An arginine on one helix of the target reaches toward the antibody's light chain, where it meets an aspartate, an aromatic ring and a stretch of backbone. The target is a HEPN domain-containing protein from a Gammaproteobacteria bacterium, and the binder is an antibody Fv. Every structure and binding verdict here comes from computation, not measurement.

Target sequence: MSKPTEDELATALESAKLMREKDNDPFYLGKTLLHYHYHMRFLEEVKNCAEAYLHSGLSDSGHRRLLQAIKRLHQEERRSANREDPALGL

Starting design: VH: EVQLVESGGGLVQPGGSLRLSCAASGFTFSSHFMTWVRQAPGKGLEWVSYISDSSKRIYYADSVKGRFTISRDNSKNTLYLQMNSLRAEDTAVYYCARGGPYYSPGVMQVWGQGTLVTVSS VL: DIQMTQSPSSLSASVGDRVTITCQASQDTYGELNWYQQKPGKAPKLLIYDVAFLATGVPSRFSGSGSGTDFTFTISSLQPEDIATYYCQQGDIRRSTFGQGTKVEIK

Modelled complex:
Amino acid sequence: MSKPTEDELATALESAKLMREKDNDPFYLGKTLLHYHYHMRFLEEVKNCAEAYLHSGLSDSGHRRLLQAIKRLHQEERRSANREDPALGL
Amino acid sequence: EVQLVESGGGLVQPGGSLRLSCAASGFTFSSHFMTWVRQAPGKGLEWVSYISDSSKRIYYADSVKGRFTISRDNSKNTLYLQMNSLRAEDTAVYYCARGGPYYSPGVMQVWGQGTLVTVSS
Amino acid sequence: DIQMTQSPSSLSASVGDRVTITCQASQDTYGELNWYQQKPGKAPKLLIYDVAFLATGVPSRFSGSGSGTDFTFTISSLQPEDIATYYCQQGDIRRSTFGQGTKVEIK
Repeated sequence: MSKPTEDELATALESAKLMREKDNDPFYLGKTLLHYHYHMRFLEEVKNCAEAYLHSGLSDSGHRRLLQAIKRLHQEERRSANREDPALGL
Repeated sequence: EVQLVESGGGLVQPGGSLRLSCAASGFTFSSHFMTWVRQAPGKGLEWVSYISDSSKRIYYADSVKGRFTISRDNSKNTLYLQMNSLRAEDTAVYYCARGGPYYSPGVMQVWGQGTLVTVSS
Repeated sequence: DIQMTQSPSSLSASVGDRVTITCQASQDTYGELNWYQQKPGKAPKLLIYDVAFLATGVPSRFSGSGSGTDFTFTISSLQPEDIATYYCQQGDIRRSTFGQGTKVEIK
């Protein structure tokens, strides 16, 4: 399966947001796509910090940034698991 | 190095037209969403328009819909804003900005220096 | 349209102070919340994208947090070069909006 183009991704996210805004997402496709897209940014940050750490020759600053990225990912995993506020939208 | 340079600003009368250009260099222009943002003198930032990498998705702020047209020429690495039916409230510095990475197209990663548009009798 | 409300509209603090700016959206932003710095006479500069992620080359004294509609931007130890106006922006490409800005000055 090939990666969506920029336009295809933007179209999919727009459609997902419209489903949520109109309270019309009976199969949870919009919710699922928005959740995975949001989560992907945390994973991309971990990947980017890991690559920067390795390229810096394992520098102390690279290590701290990588640890912080992993910490943010775990905090978000806990937040998403405990959702109770409709205003959070995910 | 990544660079965006706006041009085409100037003084124009109400009801007039002006075309802004934004020349891009140092990155693959055709792979990024592009945006225009304006700032009236002494005021905050106001988003104007987005255009997707292939121009298939184009969005405008309500304040400019029907009067402004965003476009791009990927072969010339240039973004455009055609401004028609100009009003005094369109007076601002106009910035072009490059959209963010694949997963974050609405992030404005790189900004030009801006070009001043003055709409005055 | 999504309204973005920043607080405060301006503040004065001493070098070394912790500075906090809040941004509240009228609707869920789905994590598309960004922070920009604009120094007098200059173009804006991205500091933080997608709530909490530092842009390349941005000092670690800058941070962001929040979720849903309520977001916080923090400078852990204010420096003289941090005199600027700070903007939050919700990044829905269909209808992006900026907060009204927060002017930060040194006492």

Numbering is sequential along each chain, with no antibody scheme applied, which makes that arginine target Arg41. Elsewhere on the site, the heavy chain faces the target's acidic Glu6, Asp7 and Glu14. Each step is compared with the baseline, the best design so far.

## Step 1: Heavy-chain Ser31 and Tyr59

Q: How does the variant with heavy-chain S31A and Y59A bind compared with the starting baseline?

A: It is predicted to bind more weakly and is set aside. Ser31 only grazes target Glu6, while Tyr59 hydrogen-bonds to target Glu14. Alanine cannot make that bond, but the variant has no reliable pose, and neither mutation can be blamed alone.

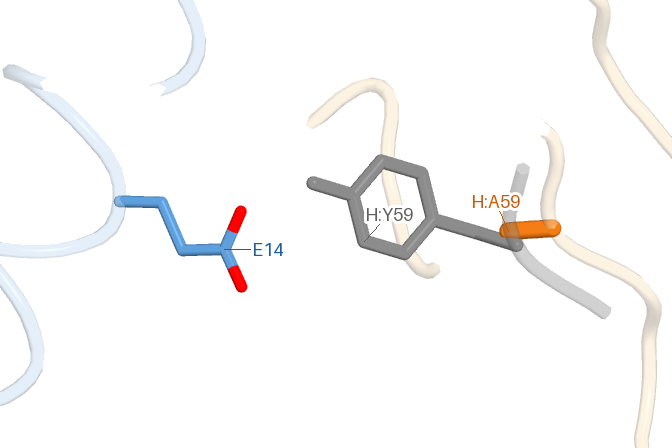
Heavy-chain Y59A is shown beside target Glu14, with the old side chain gray, the new one orange and the target blue. In every panel, a dashed line is a polar contact in that particular model; some don't hold up in repeat predictions, and the text doesn't count them.

## Step 2: Light-chain Arg94

Q: Does light-chain R94L hurt or help binding?

A: It hurts predicted binding, so arginine stays. In CDR-L3, Arg94 rests against target Glu14 and forms a salt bridge with target Glu21. The variant cannot be placed confidently, but losing a positive charge between acidic residues is a plausible cost.

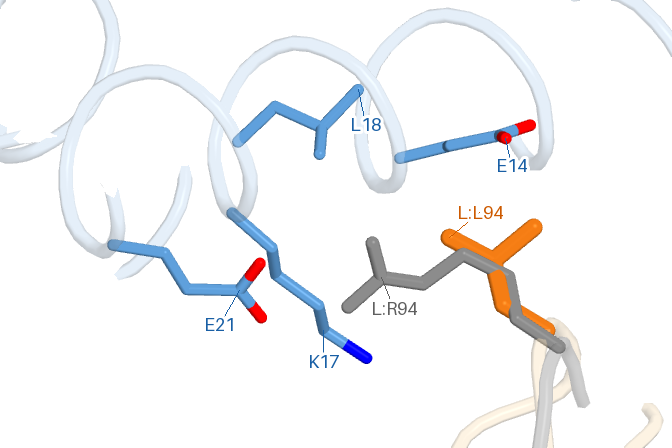
Light-chain R94L is overlaid on the earlier pose, with target Glu14, Lys17, Leu18 and Glu21.

## Step 3: Light-chain Gly31

Q: Is the antibody a worse binder after light-chain G31T?

A: Yes, it is modelled to bind worse, and glycine stays. The backbone of this CDR-L1 residue hydrogen-bonds to target Arg41. A branched threonine might crowd that close approach, though there is no dependable pose to check.

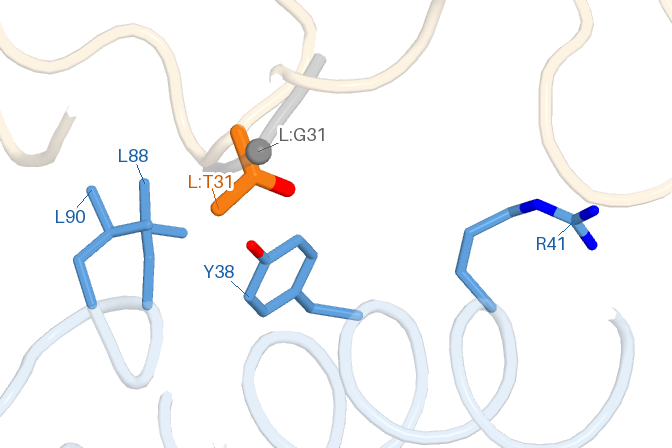
Light-chain G31T appears with target Tyr38, Arg41, Leu88 and Leu90.

## Step 4: Light-chain Ala52

Q: How does light-chain A52V compare with the baseline?

A: It is predicted to bind far more tightly and becomes the baseline. Ala52 in CDR-L2 makes no lasting target contact, whereas valine packs against target Phe42 and Arg72. Its extra methyl groups probably bury surface that alanine cannot reach.

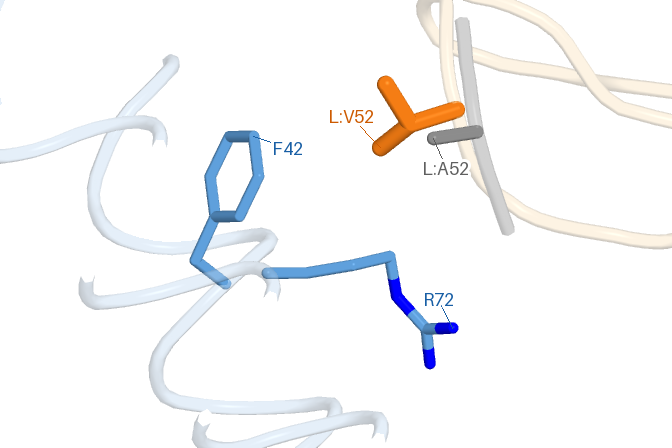
Light-chain A52V is shown with target Phe42 and Arg72.

## Step 5: Heavy-chain Tyr103 and Ser104

Q: Do heavy-chain Y103R and S104G together hurt or help?

A: They hurt computed binding and are dropped. In CDR-H3, arginine retains tyrosine's packing against target His37, Met40 and Glu44, adds a salt bridge to Glu44, and shifts a backbone hydrogen bond from target His37 to Arg41. Residue 104 skims target Arg41 either way. These contacts do not explain the loss.

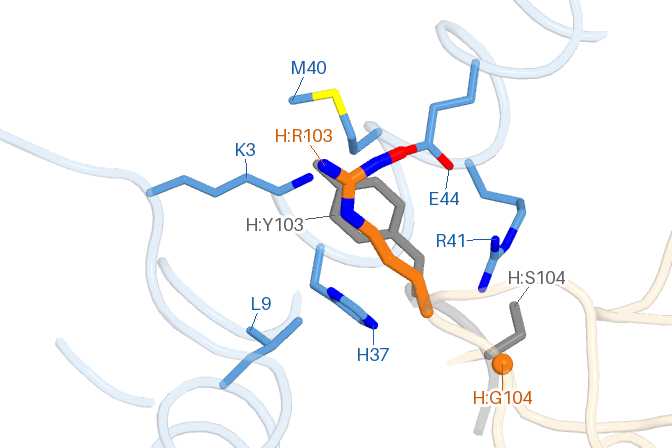
Heavy-chain Y103R and S104G appear with target Lys3, Leu9, His37, Met40, Arg41 and Glu44.

## Step 6: Heavy-chain Tyr102

Q: Does heavy-chain Y102W make a worse binder?

A: Yes, predicted binding is worse, so tyrosine remains. Tryptophan still lies against target Lys3, Glu6 and Leu9, but loses the packing on target Pro4 and the hydrogen bond to its backbone. Light-chain Arg94 also loses contact with target Lys17. The larger ring may nudge the wider interface out of place.

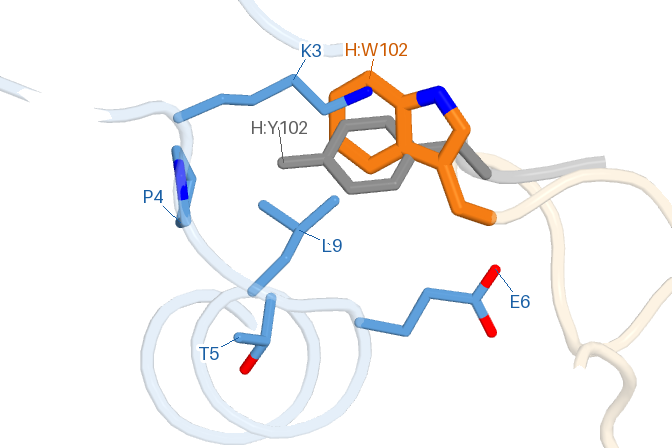
Heavy-chain Y102W is shown with target Lys3, Pro4, Thr5, Glu6 and Leu9.

## Step 7: Heavy-chain Tyr103

Q: How does the variant with heavy-chain Y103R alone bind?

A: It is expected to bind much like the baseline, which stands. Arginine keeps the backbone hydrogen bond to target His37 and packing against target Met40 and Glu44, trading His37 packing for a Glu44 salt bridge. This points to S104G as the liability in step 5, at least alongside arginine, perhaps because glycine loosens the loop.

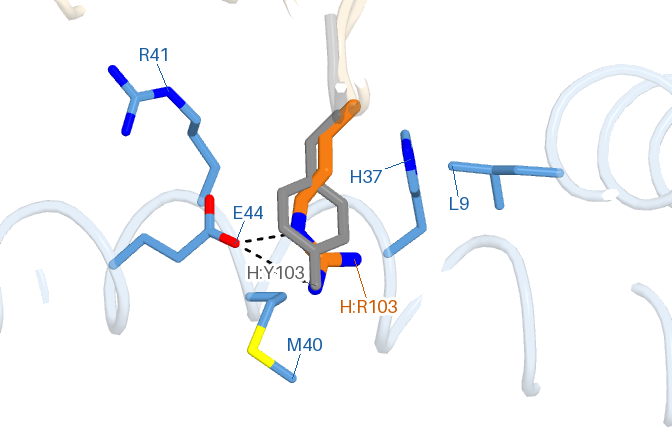
Heavy-chain Y103R appears with target Leu9, His37, Met40, Arg41 and Glu44.

## Step 8: Light-chain Arg94

Q: Does light-chain R94D help or hurt?

A: It hurts predicted binding severely and is discarded. The baseline arginine touches target Glu14 and Lys17 and pairs with target Glu21. No trustworthy pose emerges, but aspartate would presumably repel both glutamates, whereas leucine merely removes the attraction.

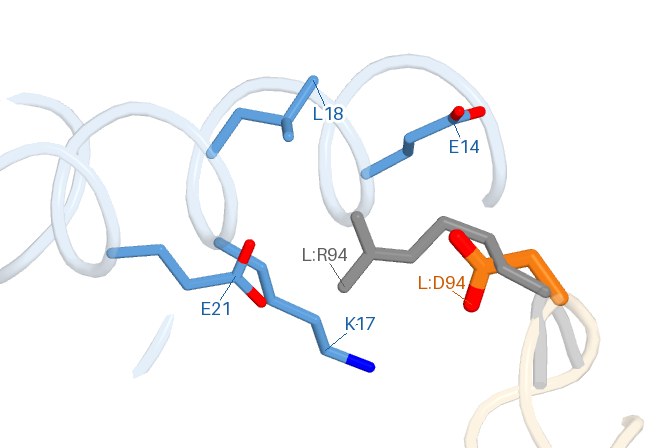
Light-chain R94D is overlaid on the earlier pose, with target Glu14, Lys17, Leu18 and Glu21.

## Step 9: Heavy-chain Pro105

Q: Is binding worse after heavy-chain P105F?

A: No, it is predicted to be better, and the mutation is carried forward. Pro105 in CDR-H3 has no consistent partner, while phenylalanine settles against target Glu6, Leu9 and Ala10. The ring likely helps by covering nonpolar surface on this helix.

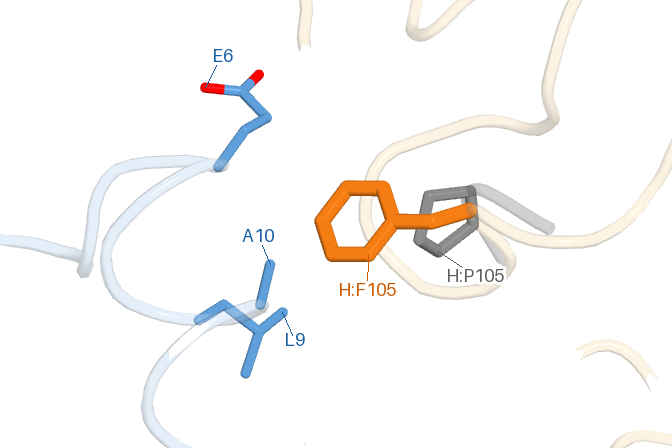
Heavy-chain P105F is shown with target Glu6, Leu9 and Ala10.

## Step 10: Heavy-chain Ser52 and Asp53

Q: How does the variant with heavy-chain S52R and D53N compare with the baseline?

A: It is modelled to bind more tightly, and both CDR-H2 mutations join the baseline. Ser52 hydrogen-bonds to target Asp7. Arginine reaches further along the target, forming salt bridges with Asp7 and Glu14, hydrogen-bonding to Thr11 and the Asp7 backbone, and packing against Ala10. Asp53 sits near the like charges of target Glu6 and Asp7, which neutral asparagine only brushes.

Better charge matching probably outweighs the loss of heavy-chain Arg57's contact with target Asp7 and light-chain Asp92's salt bridge with target Lys17. Neither mutation can take the credit alone.

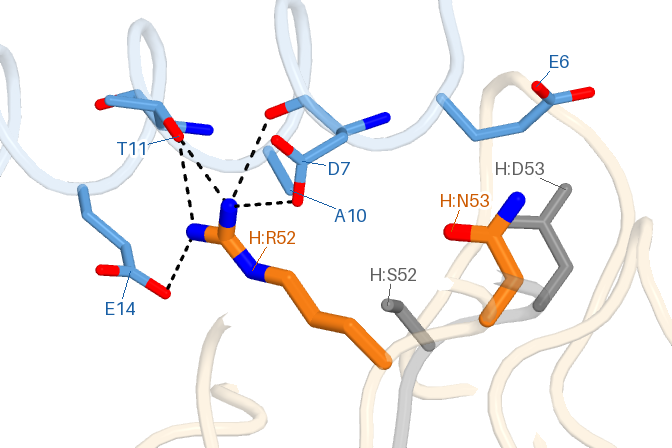
Heavy-chain S52R and D53N appear with target Glu6, Asp7, Ala10, Thr11 and Glu14.

## Step 11: Light-chain Phe53

Q: Does light-chain F53L hurt or help?

A: It hurts in the prediction, so phenylalanine stays. This CDR-L2 ring lies against target Arg41, Phe42 and Glu45. Leucine keeps the charged neighbours but misses Phe42, suggesting that the aromatic contact matters.

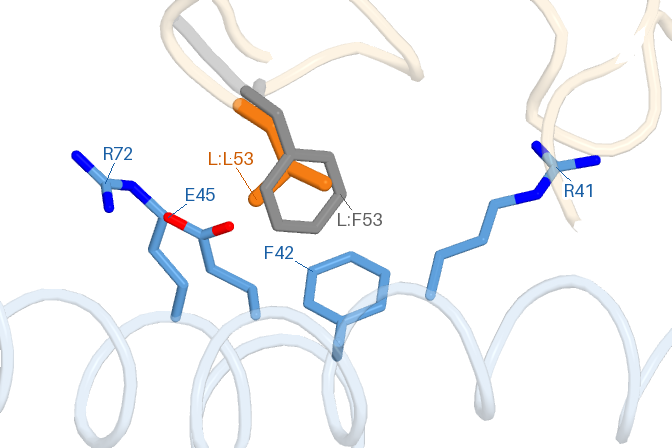
Light-chain F53L is shown with target Arg41, Phe42, Glu45 and Arg72.

## Step 12: Heavy-chain Ser54 and Tyr59

Q: Is the antibody a worse binder after heavy-chain S54E and Y59N?

A: No, computed binding is about the same, and the baseline is unchanged. Position 54 gives up its hydrogen bond to target Asp7, and position 59 goes from bonding and packing with target Glu14 to scarcely reaching it. Those contacts may be dispensable now that heavy-chain Arg52 engages both acids.

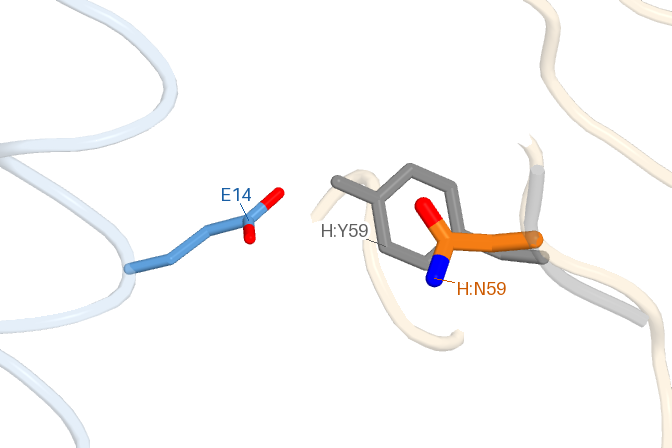
Heavy-chain Y59N appears beside target Glu14.

## Step 13: Heavy-chain Tyr102

Q: How does the heavy-chain Y102I variant bind relative to the baseline?

A: It is predicted to bind about equally well and is not adopted. Isoleucine gives up tyrosine's contacts with target Lys3, Pro4, Glu6 and Leu9, while heavy-chain Phe105 gains packing against target Leu13, which may compensate. Losing Pro4 is therefore unlikely to be the whole explanation for step 6.

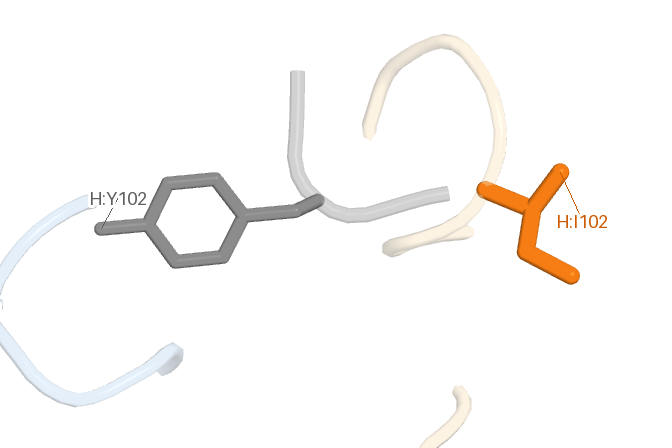
Heavy-chain Y102I is shown with the old binder overlaid on the new pose and no target residue near enough to draw.

## Step 14: Light-chain Phe53

Q: Does light-chain F53Y help or hurt?

A: It greatly hurts modelled binding and is rejected. Like leucine, tyrosine keeps target Arg41 and Glu45 but loses target Phe42, and this time light-chain Val52 loses Phe42 too. Accommodating the hydroxyl may displace both residues, which would account for the larger penalty.

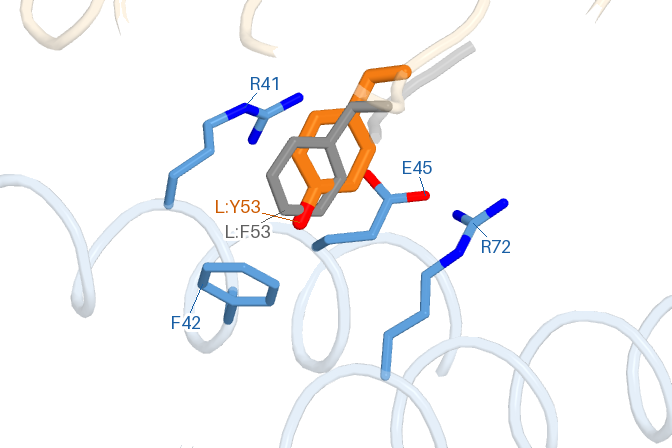
Light-chain F53Y appears with target Arg41, Phe42, Glu45 and Arg72.

## Step 15: Light-chain Gln27

Q: Does light-chain Q27K leave a worse binder?

A: No, predicted binding is about the same, and glutamine stays. Gln27 in CDR-L1 just grazes target Glu21, and lysine finds no steady partner. A complementary charge at the rim seems to add little unless it actually pairs.

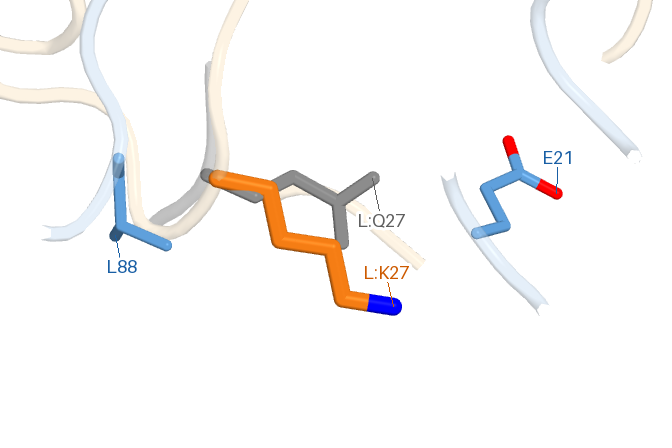
Light-chain Q27K is shown with target Glu21 and Leu88.

## Step 16: Light-chain Asp50 and Arg94

Q: How does the variant with light-chain D50Y and R94V bind compared with the baseline?

A: It is predicted to bind far more weakly, and neither mutation is kept. Asp50 forms a salt bridge with target Arg41 and a backbone hydrogen bond to target Tyr38. Tyrosine only packs against these, hydrogen-bonding instead to target His37. Val94 still touches target Glu14 but cannot pair with target Glu21.

Elsewhere, heavy-chain Tyr103 loses its bond to target His37, and light-chain Ser67 leaves target Arg79. Light-chain Asp92 regains its salt bridge with target Lys17 and moves clear of target Glu21. The lost salt bridges are likely culprits, though the mutations' shares cannot be separated.

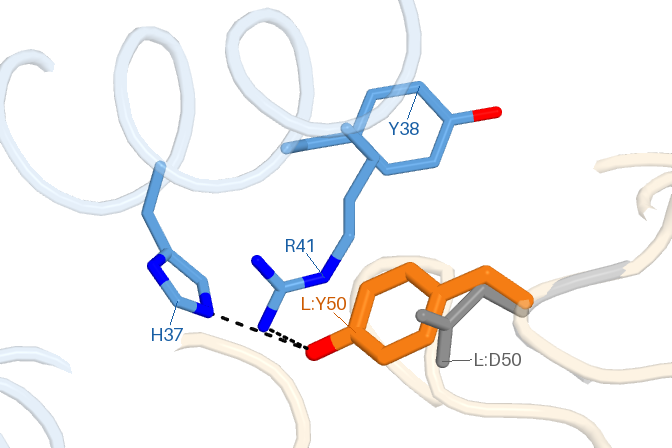
Light-chain D50Y appears with target His37, Tyr38 and Arg41.

## What this target wants

The best design carries light-chain A52V and heavy-chain P105F, S52R and D53N. It has a confidently modelled interface and is predicted to bind far better than the start.

Final design: VH: EVQLVESGGGLVQPGGSLRLSCAASGFTFSSHFMTWVRQAPGKGLEWVSYIRNSSKRIYYADSVKGRFTISRDNSKNTLYLQMNSLRAEDTAVYYCARGGPYYSFGVMQVWGQGTLVTVSS VL: DIQMTQSPSSLSASVGDRVTITCQASQDTYGELNWYQQKPGKAPKLLIYDVVFLATGVPSRFSGSGSGTDFTFTISSLQPEDIATYYCQQGDIRRSTFGQGTKVEIK

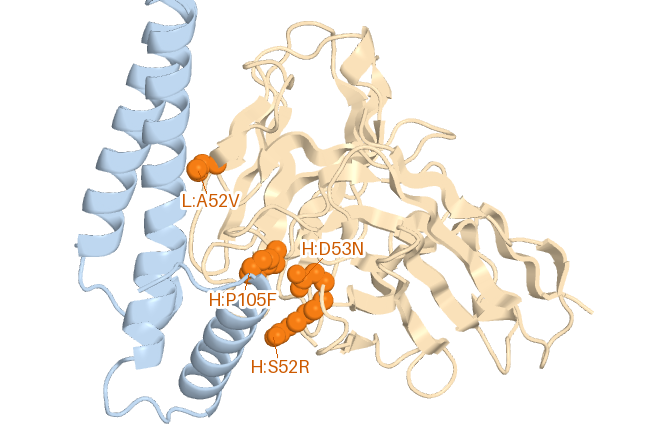
The whole final complex shows the target in pale blue, the binder in pale orange and the side chains changed from the start as orange spheres.

On the light chain, the predictions favor Val52 and Phe53 as a nonpolar pair against target Phe42. They also favor keeping small Gly31 and, less certainly, acidic Asp50 beside target Arg41, with positive Arg94 facing target Glu21.

On the heavy chain, they favor an aromatic Phe105 over target Leu9 and Ala10, and positive Arg52 together with neutral Asn53 opposite target Glu6, Asp7 and Glu14. Heavy-chain position 102 tolerates isoleucine and 103 tolerates arginine, without gain.

The predictions argue against leucine or tyrosine at light-chain 53, threonine at light-chain 31, tryptophan at heavy-chain 102 and probably glycine at heavy-chain 104. They also disfavor removing the positive charge at light-chain 94, and especially reversing it.